The target is a 2Fe-2S ferredoxin-type domain-containing protein from Blastocystis.

Target sequence (residues cited without a prefix): MQRFVARSLSVLPVRSFSVSFKVKYTDSKGNVKNYDVTAPEESTLLDAIKSAAIPIQNRCGGNCTCGTCAVLMSPALSDQTLMTAKESGLLRRRGKGKGYHLACQSIVTSFMEDETIEINYCRKCAVS

Starting antibody Fv (heavy chain H:, light chain L:, each numbered sequentially): VH: EVQLVQSGPELKKPGASVKVSCKASGYNIAVDITNWVRQAPGQGLEWMGWIYPLEDEITYADDFKGRFVFSLDTSVSTAYLQISSLKAEDTAVYYCERDNKYGNWGQGTLVTVSS VL: DIQVTQSPSSLSASVGDRVTITCITSTDILSFVNWYQQKPGKVPKLLISGTSTLQPGVPSRFSGSGSGTDFTLTISSLQPEDVATYYCLQRGDLFDTFGQGTKVEIK

Backbone model:
Amino acid sequence: MQRFVARSLSVLPVRSFSVSFKVKYTDSKGNVKNYDVTAPEESTLLDAIKSAAIPIQNRCGGNCTCGTCAVLMSPALSDQTLMTAKESGLLRRRGKGKGYHLACQSIVTSFMEDETIEINYCRKCAVS
Amino acid sequence: EVQLVQSGPELKKPGASVKVSCKASGYNIAVDITNWVRQAPGQGLEWMGWIYPLEDEITYADDFKGRFVFSLDTSVSTAYLQISSLKAEDTAVYYCERDNKYGNWGQGTLVTVSS
Amino acid sequence: DIQVTQSPSSLSASVGDRVTITCITSTDILSFVNWYQQKPGKVPKLLISGTSTLQPGVPSRFSGSGSGTDFTLTISSLQPEDVATYYCLQRGDLFDTFGQGTKVEIK
């Protein structure tokens, strides 16, 4: 790290930039539904998706303990999305491979602009 | 503020039916699972099952398949538990609970089944 | 069906004692455990969600841990207001199961 930032003023409200992305949702009957989602940067992806009334699974409510909030990202978006060892372990136990992230552990970033994020609803998907 | 407000206590005879209501405020009842939990007098908590309106899914625990029916009316933000052919062993407090990490519970509804 | 064995069924301890309650599930199907406190005549109160996440307003003497099939609620220094029955709840993808409860009393 060879940069430093001096900050001297902050009298204005902090502004959050909004990010618009798409969600391709496959329901329990196999029907595909498409949603447009707009959410502030720095919000969790889980909260953004739930605010759009998309029925994403989240049994633990976002505690990174169940792995049910898995989403599939494009390779480009996935490469820009951080993943912890705990998150990775849950995804592996759920049989999820490359491109999968937990929505509760993912932050809305500008890299999501115009991206499509995929969700498949499945209560009986691979459980080890 | 999130609240789950249940209907008042019920006194019923064996063979009757009862419908317990659970009205949600402060969140969209359709986007979360609503659980039902039973507690007989002096006994532990017992999970009965859940209803998930956005996917039209209902799950009953094995002991509650049959006489117990969950339903929900999103237009009035209210979940319902109906028990038919009431038996004395159905005497209990019945709770609704929002399936989330914050654990919102209704206050409970006492159903008493007695001759 | 997942069986959940909570132990002990009751315990009596002195103020200041460390109290440990265990919850063992019959299988590890990516389940987790919530812990609830219920005082007589009251509704259950969520203390710990997702195995280890302390709820807002819950004293820091409460903690949860575990993974797989073995889960623990710990009260590091028992207080008089902690007299209650404690329940673990295993939450799976389809089915949930409560433990039988642990009644905690002061000697």

All structures and binding effects here are computed, not measured.

## Mutant 1: H:D32E, H:L54I, L:G50A

H:D32 forms a salt bridge with K50, H:L54 rests against A53 and P55, and L:G50 grazes N63 and T65. With this trio, predicted binding is far weaker than for the starting parent. No reliable pose emerges, so the culprit is unclear, conservative as these mutations look.

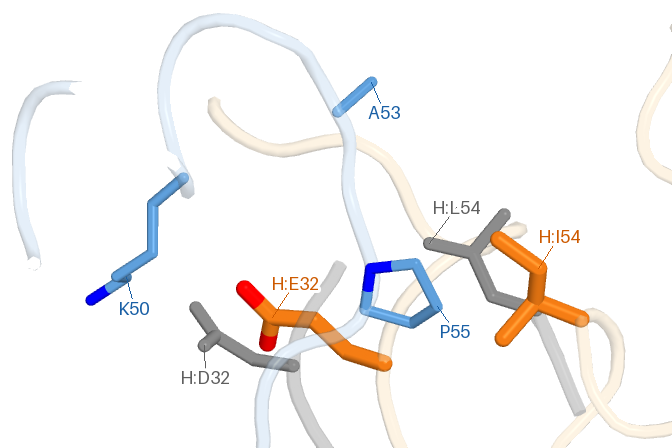
H:L54I and H:D32E near K50, A53 and P55, with old side chains gray, new ones orange and target residues blue. These views use one predicted model apiece and draw its polar contacts as dashes; the discussion ignores those that don't recur across predictions.

## Mutant 2: H:V31N, H:W50L, L:L30Y

H:V31 contacts A53, H:W50 lies against R123, and L:L30 against R93 and R94. The model suggests that these mutations leave affinity much lower, with no dependable pose. Three nonpolar contacts are altered at once, and any could be responsible.

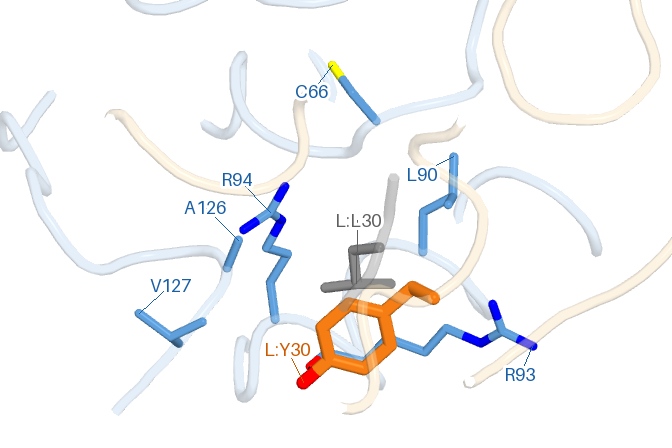
L:L30Y near R93 and R94.

## Mutant 3: H:E55L, L:T51D, L:D93W

H:E55 hydrogen-bonds to Y25 and S28 and touches P55 and Y121, but sits near the like-charged D27. L:T51 has no steady contact, and L:D93 pairs with R94. Predicted outcome: a gain of affinity, making this the parent.

H:L55 keeps the P55 and Y121 packing without the charge conflict. L:W93 gives up the salt bridge but packs against Q57, T68 and R123, and hydrogen-bonds to Q57 and the backbone of C122 and R123. L:D51 makes no steady contact. Less repulsion and more buried surface plausibly help, though neither is isolated.

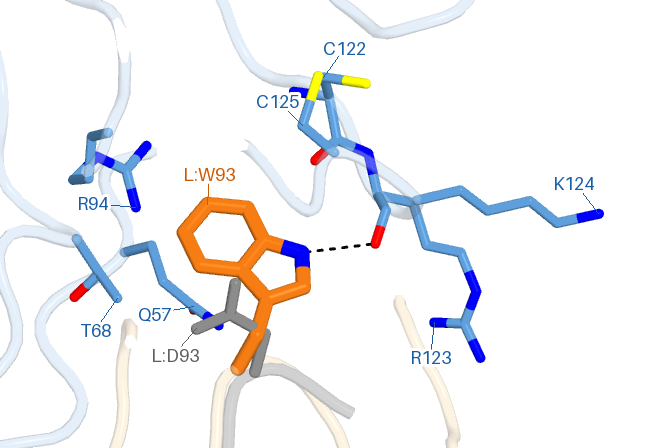
L:D93W among Q57, T68, R94, C122 and R123.

## Mutant 4: L:R91L

L:R91, in CDR-L3, packs against R59 although both are positive. The leucine variant shows much poorer predicted binding and no trustworthy pose. The arginine's reach or polar tip may matter more than the apparent repulsion.

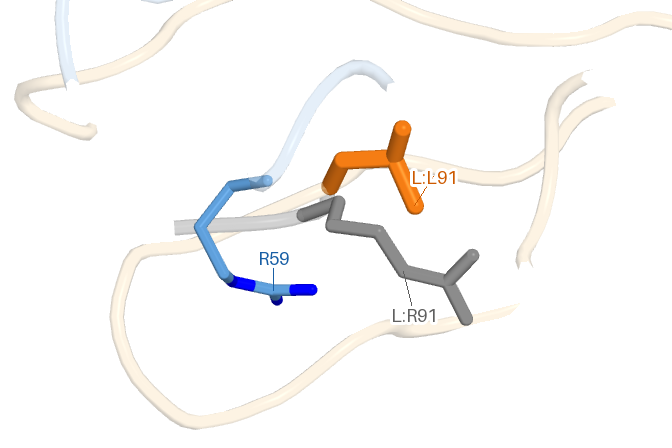
L:R91L beside R59.

## Mutant 5: L:G92E

L:G92 hydrogen-bonds to R59 through its backbone. With glutamate here, the binder is expected to hold the target far more loosely, and the model cannot place it reliably. A long side chain may not fit near T65 and C66.

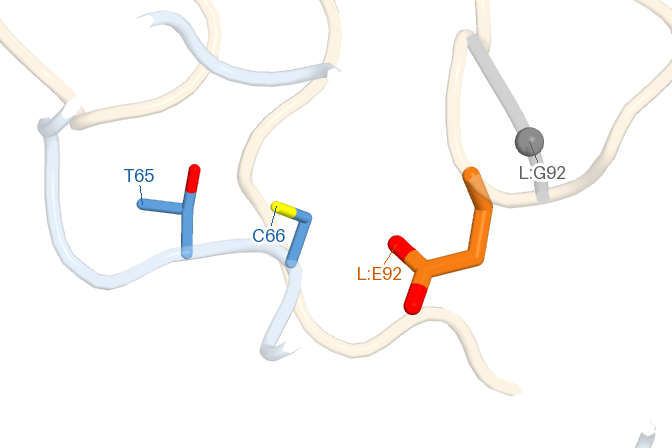
L:G92E laid onto the parent's pose, near T65 and C66.

## Mutant 6: H:D32I, L:G92S, L:D96N

H:D32 pairs with K50, while L:G92's backbone and L:D96's carboxylate both engage R59. Modelled affinity ends up much lower, without a credible pose. Removing acidic partners from both K50 and R59 is a likely cause.

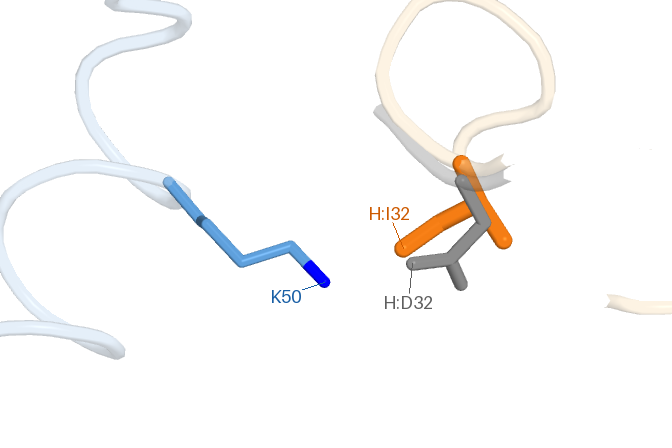
H:D32I laid onto the parent's pose, near K50.

## Mutant 7: H:V31W

H:V31, in CDR-H1, only brushes K50 in this parent. The prediction for tryptophan is a large loss of affinity. No reliable pose is found, so perhaps this light contact leaves little room for an indole.

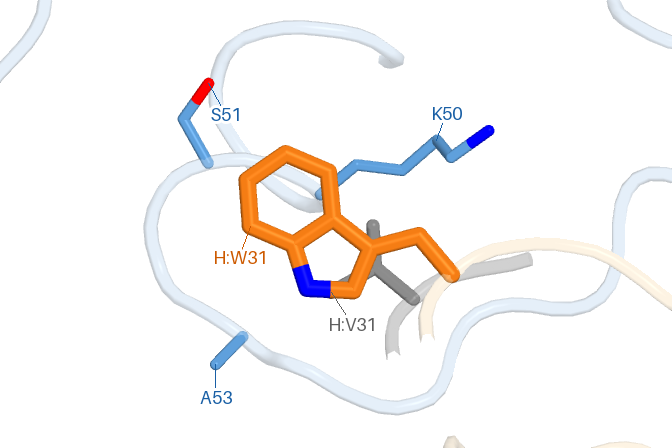
H:V31W near K50, S51 and A53.

## Mutant 8: H:D99R, L:R91K, L:D96N

H:D99 and L:D96 form salt bridges with R59, and L:R91 lies against it. This variant shows poorer predicted binding, in a different pose. H:R99 now reaches F111 and the Q80 backbone, L:K91 pairs with D79, and L:N96 has no steady partner. Without these acids, R59 probably stops anchoring the original site.

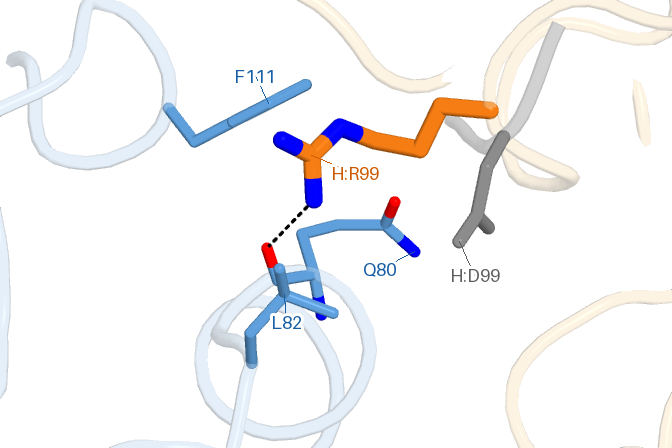
H:D99R near Q80, L82 and F111, with the parent laid onto the new pose.

## Mutant 9: L:T53N, L:Q55V, L:G92S

L:T53 grazes N63, L:Q55 has no steady contact, and L:G92 makes its backbone bond to R59. With these mutations, predicted binding is tighter, and this becomes the parent.

L:S92 keeps the bond, L:N53 skims N63 and T65, and L:V55 stays clear of the target. Elsewhere, H:V31 regains A53 and H:Y52 trades N58 for I56. These small shifts don't clearly explain the gain, but serine is evidently tolerated at L:92, pointing to mutant 6's other mutations as its problem.

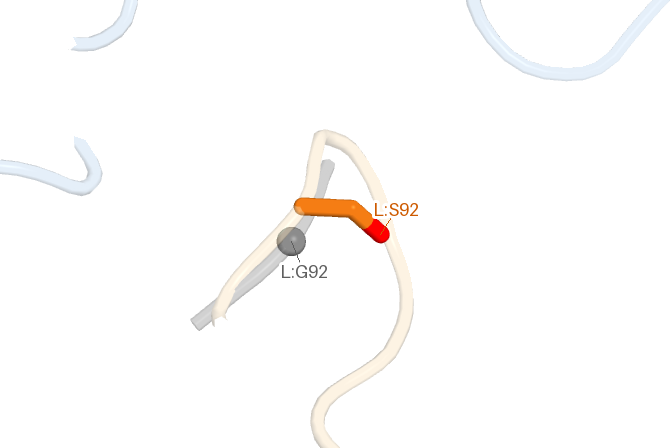
L:G92S, with no target residue close enough to draw.

## Mutant 10: H:Y52F, L:L30I, L:R91K

H:Y52 packs against I56 and hydrogen-bonds to its backbone, L:L30 spans R93 and R94, and L:R91 flanks R59. The model suggests that the combination leaves affinity far lower.

H:F52, lacking the hydroxyl, only skims P55 and I56. L:I30 retains just R94, L:K91 still flanks R59, and H:I33 and H:D99 stop packing on R59. Several small losses may add up.

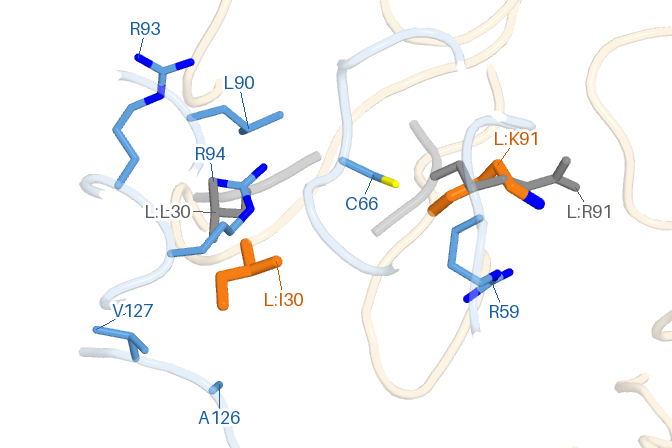
L:L30I and L:R91K with R59, R93 and R94.

## Mutant 11: H:D32N, H:L54Y, L:G50L

H:D32 pairs with K50, H:L54 covers A53, I54 and P55, and L:G50 lies at the edge of N63 and T65. Predicted outcome: a large loss of affinity, with no settled pose. Either the missing charge or the extra bulk could explain it.

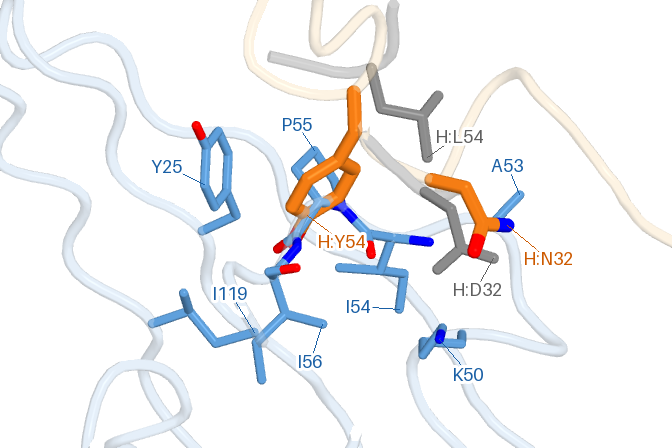
H:L54Y and H:D32N laid onto the parent's pose, near K50, A53, I54 and P55.

## Mutant 12: H:Y52D, L:L30S, L:S92R

H:Y52 holds I56, L:L30 leans on R93 and R94, and L:S92's backbone bonds to R59. The variant shows much poorer modelled binding and no reliable pose. Lost packing may contribute, as may a long side chain at L:92, echoing mutant 5.

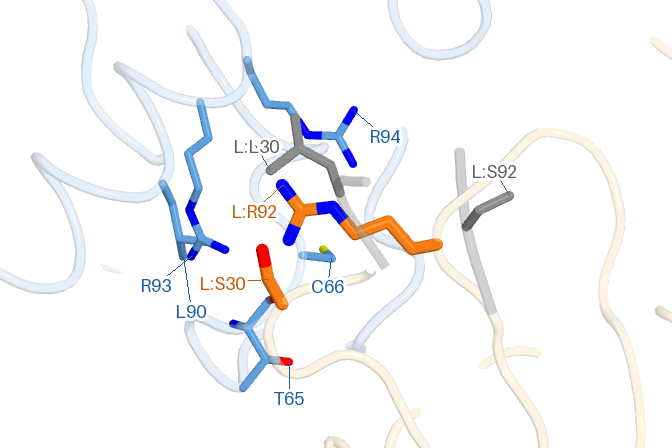
L:L30S and L:S92R laid onto the parent's pose, near T65, C66, R93 and R94.

## Mutant 13: H:L55F, L:L30R, L:L94N

H:L55 sits against Y25, P55 and Y121, L:L30 against R93 and R94, and L:L94 against R123. Replacing these leucines is predicted to loosen binding greatly, and the pose becomes uncertain. An arginine facing R93 and R94 is a reasonable suspect, but is not tested alone.

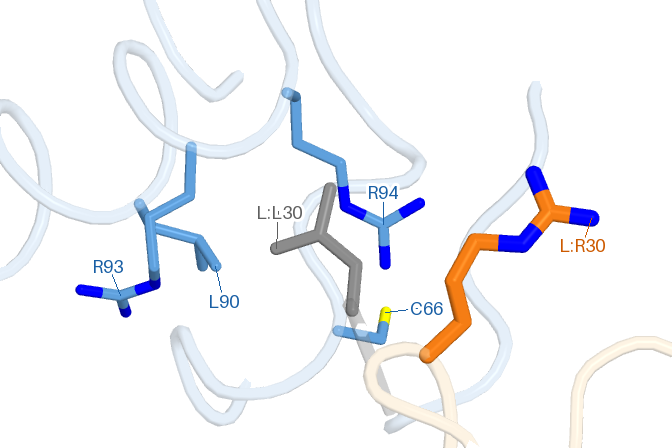
L:L30R near R93 and R94.

## Mutant 14: L:S49D

L:S49, a framework residue just before CDR-L2, hydrogen-bonds to N63. The model suggests that aspartate leaves affinity higher, so this becomes the parent.

L:D49 keeps the bond, and a carboxylate may be the stronger acceptor for the N63 amide. The interface also resettles: H:V31 and L:D28 gain backbone hydrogen bonds with K50 and R93 respectively, and H:L55 reaches Q57, while some packing on I56, R59 and T68 is lost.

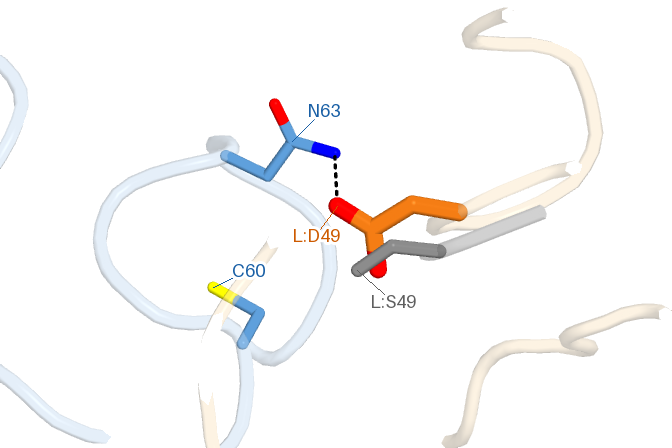
L:S49D near C60 and N63.

## Mutant 15: H:D99E

H:D99, in CDR-H3, forms a salt bridge with R59. For glutamate, the prediction is a large loss of affinity. H:E99 keeps the bridge and packs on R59, but L:D28 loses R93 and L:L94 loses V127. The extra methylene may shift the binder, so charge alone seems insufficient.

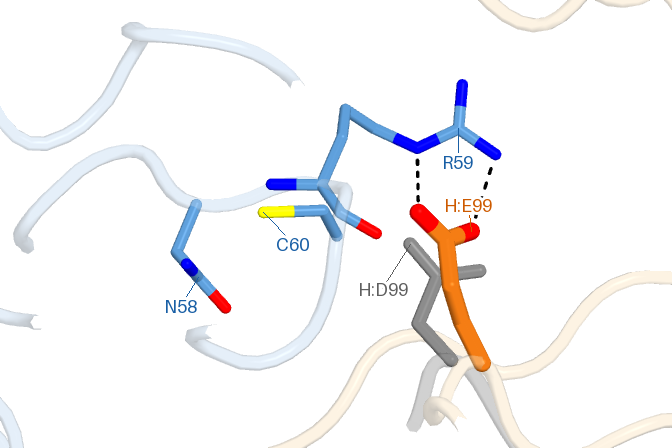
H:D99E beside N58, R59 and C60.

## Mutant 16: H:L55E, H:D99E, L:W93D

H:L55 contacts Y25, P55, Q57 and Y121, and H:D99 pairs with R59. L:W93 packs against Q57, R59, Y121 and A126 and bonds to the R123 backbone. The variant shows far poorer predicted binding.

H:E55 hydrogen-bonds to Y25 but loses Q57, L:D93 has only a backbone bond to R59, and H:I33 and H:N35 let go of R59. H:E99 keeps its bridge but is already costly alone, so the two reversions cannot be judged separately.

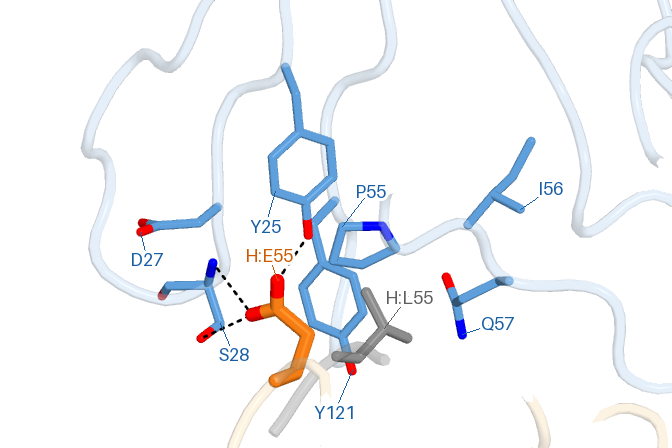
H:L55E near Y25, D27, P55 and Y121.

## Mutant 17: H:V31D

H:V31 now hydrogen-bonds to K50 through its backbone. With aspartate, the binder is expected to bind much more loosely and has no dependable pose, despite the nearby lysine. Since tryptophan also fares badly, this spot may need a side chain that is both small and nonpolar.

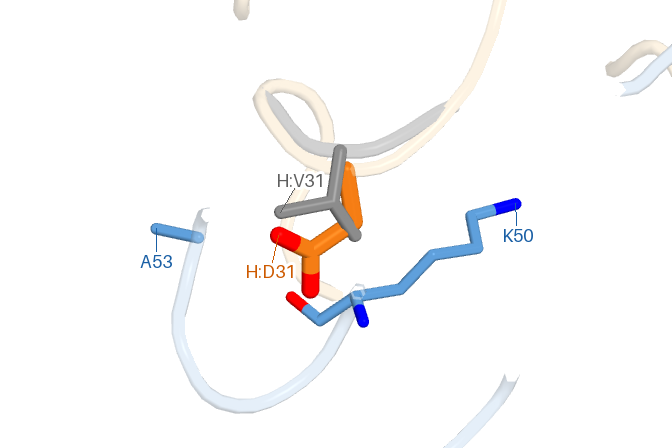
H:V31D laid onto the parent's pose, near K50 and A53.

## What the target wants

The best design is mutant 14, carrying H:E55L, L:S49D, L:T51D, L:T53N, L:Q55V, L:G92S and L:D93W. Its modelled interface is confident, and its predicted binding is far better than the start's.

Final sequence: VH: EVQLVQSGPELKKPGASVKVSCKASGYNIAVDITNWVRQAPGQGLEWMGWIYPLLDEITYADDFKGRFVFSLDTSVSTAYLQISSLKAEDTAVYYCERDNKYGNWGQGTLVTVSS VL: DIQVTQSPSSLSASVGDRVTITCITSTDILSFVNWYQQKPGKVPKLLIDGDSNLVPGVPSRFSGSGSGTDFTLTISSLQPEDVATYYCLQRSWLFDTFGQGTKVEIK

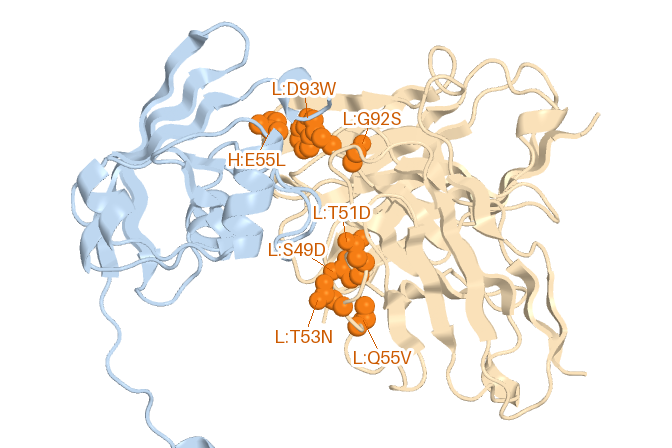
The final complex, with the target pale blue, the binder pale orange and mutated side chains as orange spheres.

The predictions favor building around R59: aspartates at H:99 and L:96, arginine at L:91, a small residue at L:92, and support from H:I33, H:N35 and L:F32. Further out, they favor acids facing K50 (H:D32), R123 (H:E57) and N63 (L:D49).

The preferred packing uses leucines at H:54 and H:55 around P55, leucines at L:30 and L:94 against the target's arginines, and tryptophan at L:93 near Q57 and Y121. H:Y52 adds a hydrogen bond to the I56 backbone. Most of these preferences rest on contacts and combined mutations, so they are tentative.

The clearest things to avoid, each predicted to be very costly alone, are tryptophan or aspartate at H:31, glutamate at H:99 or L:92, and leucine at L:91. Even opposite a basic residue, an acid seems to help only where its size fits.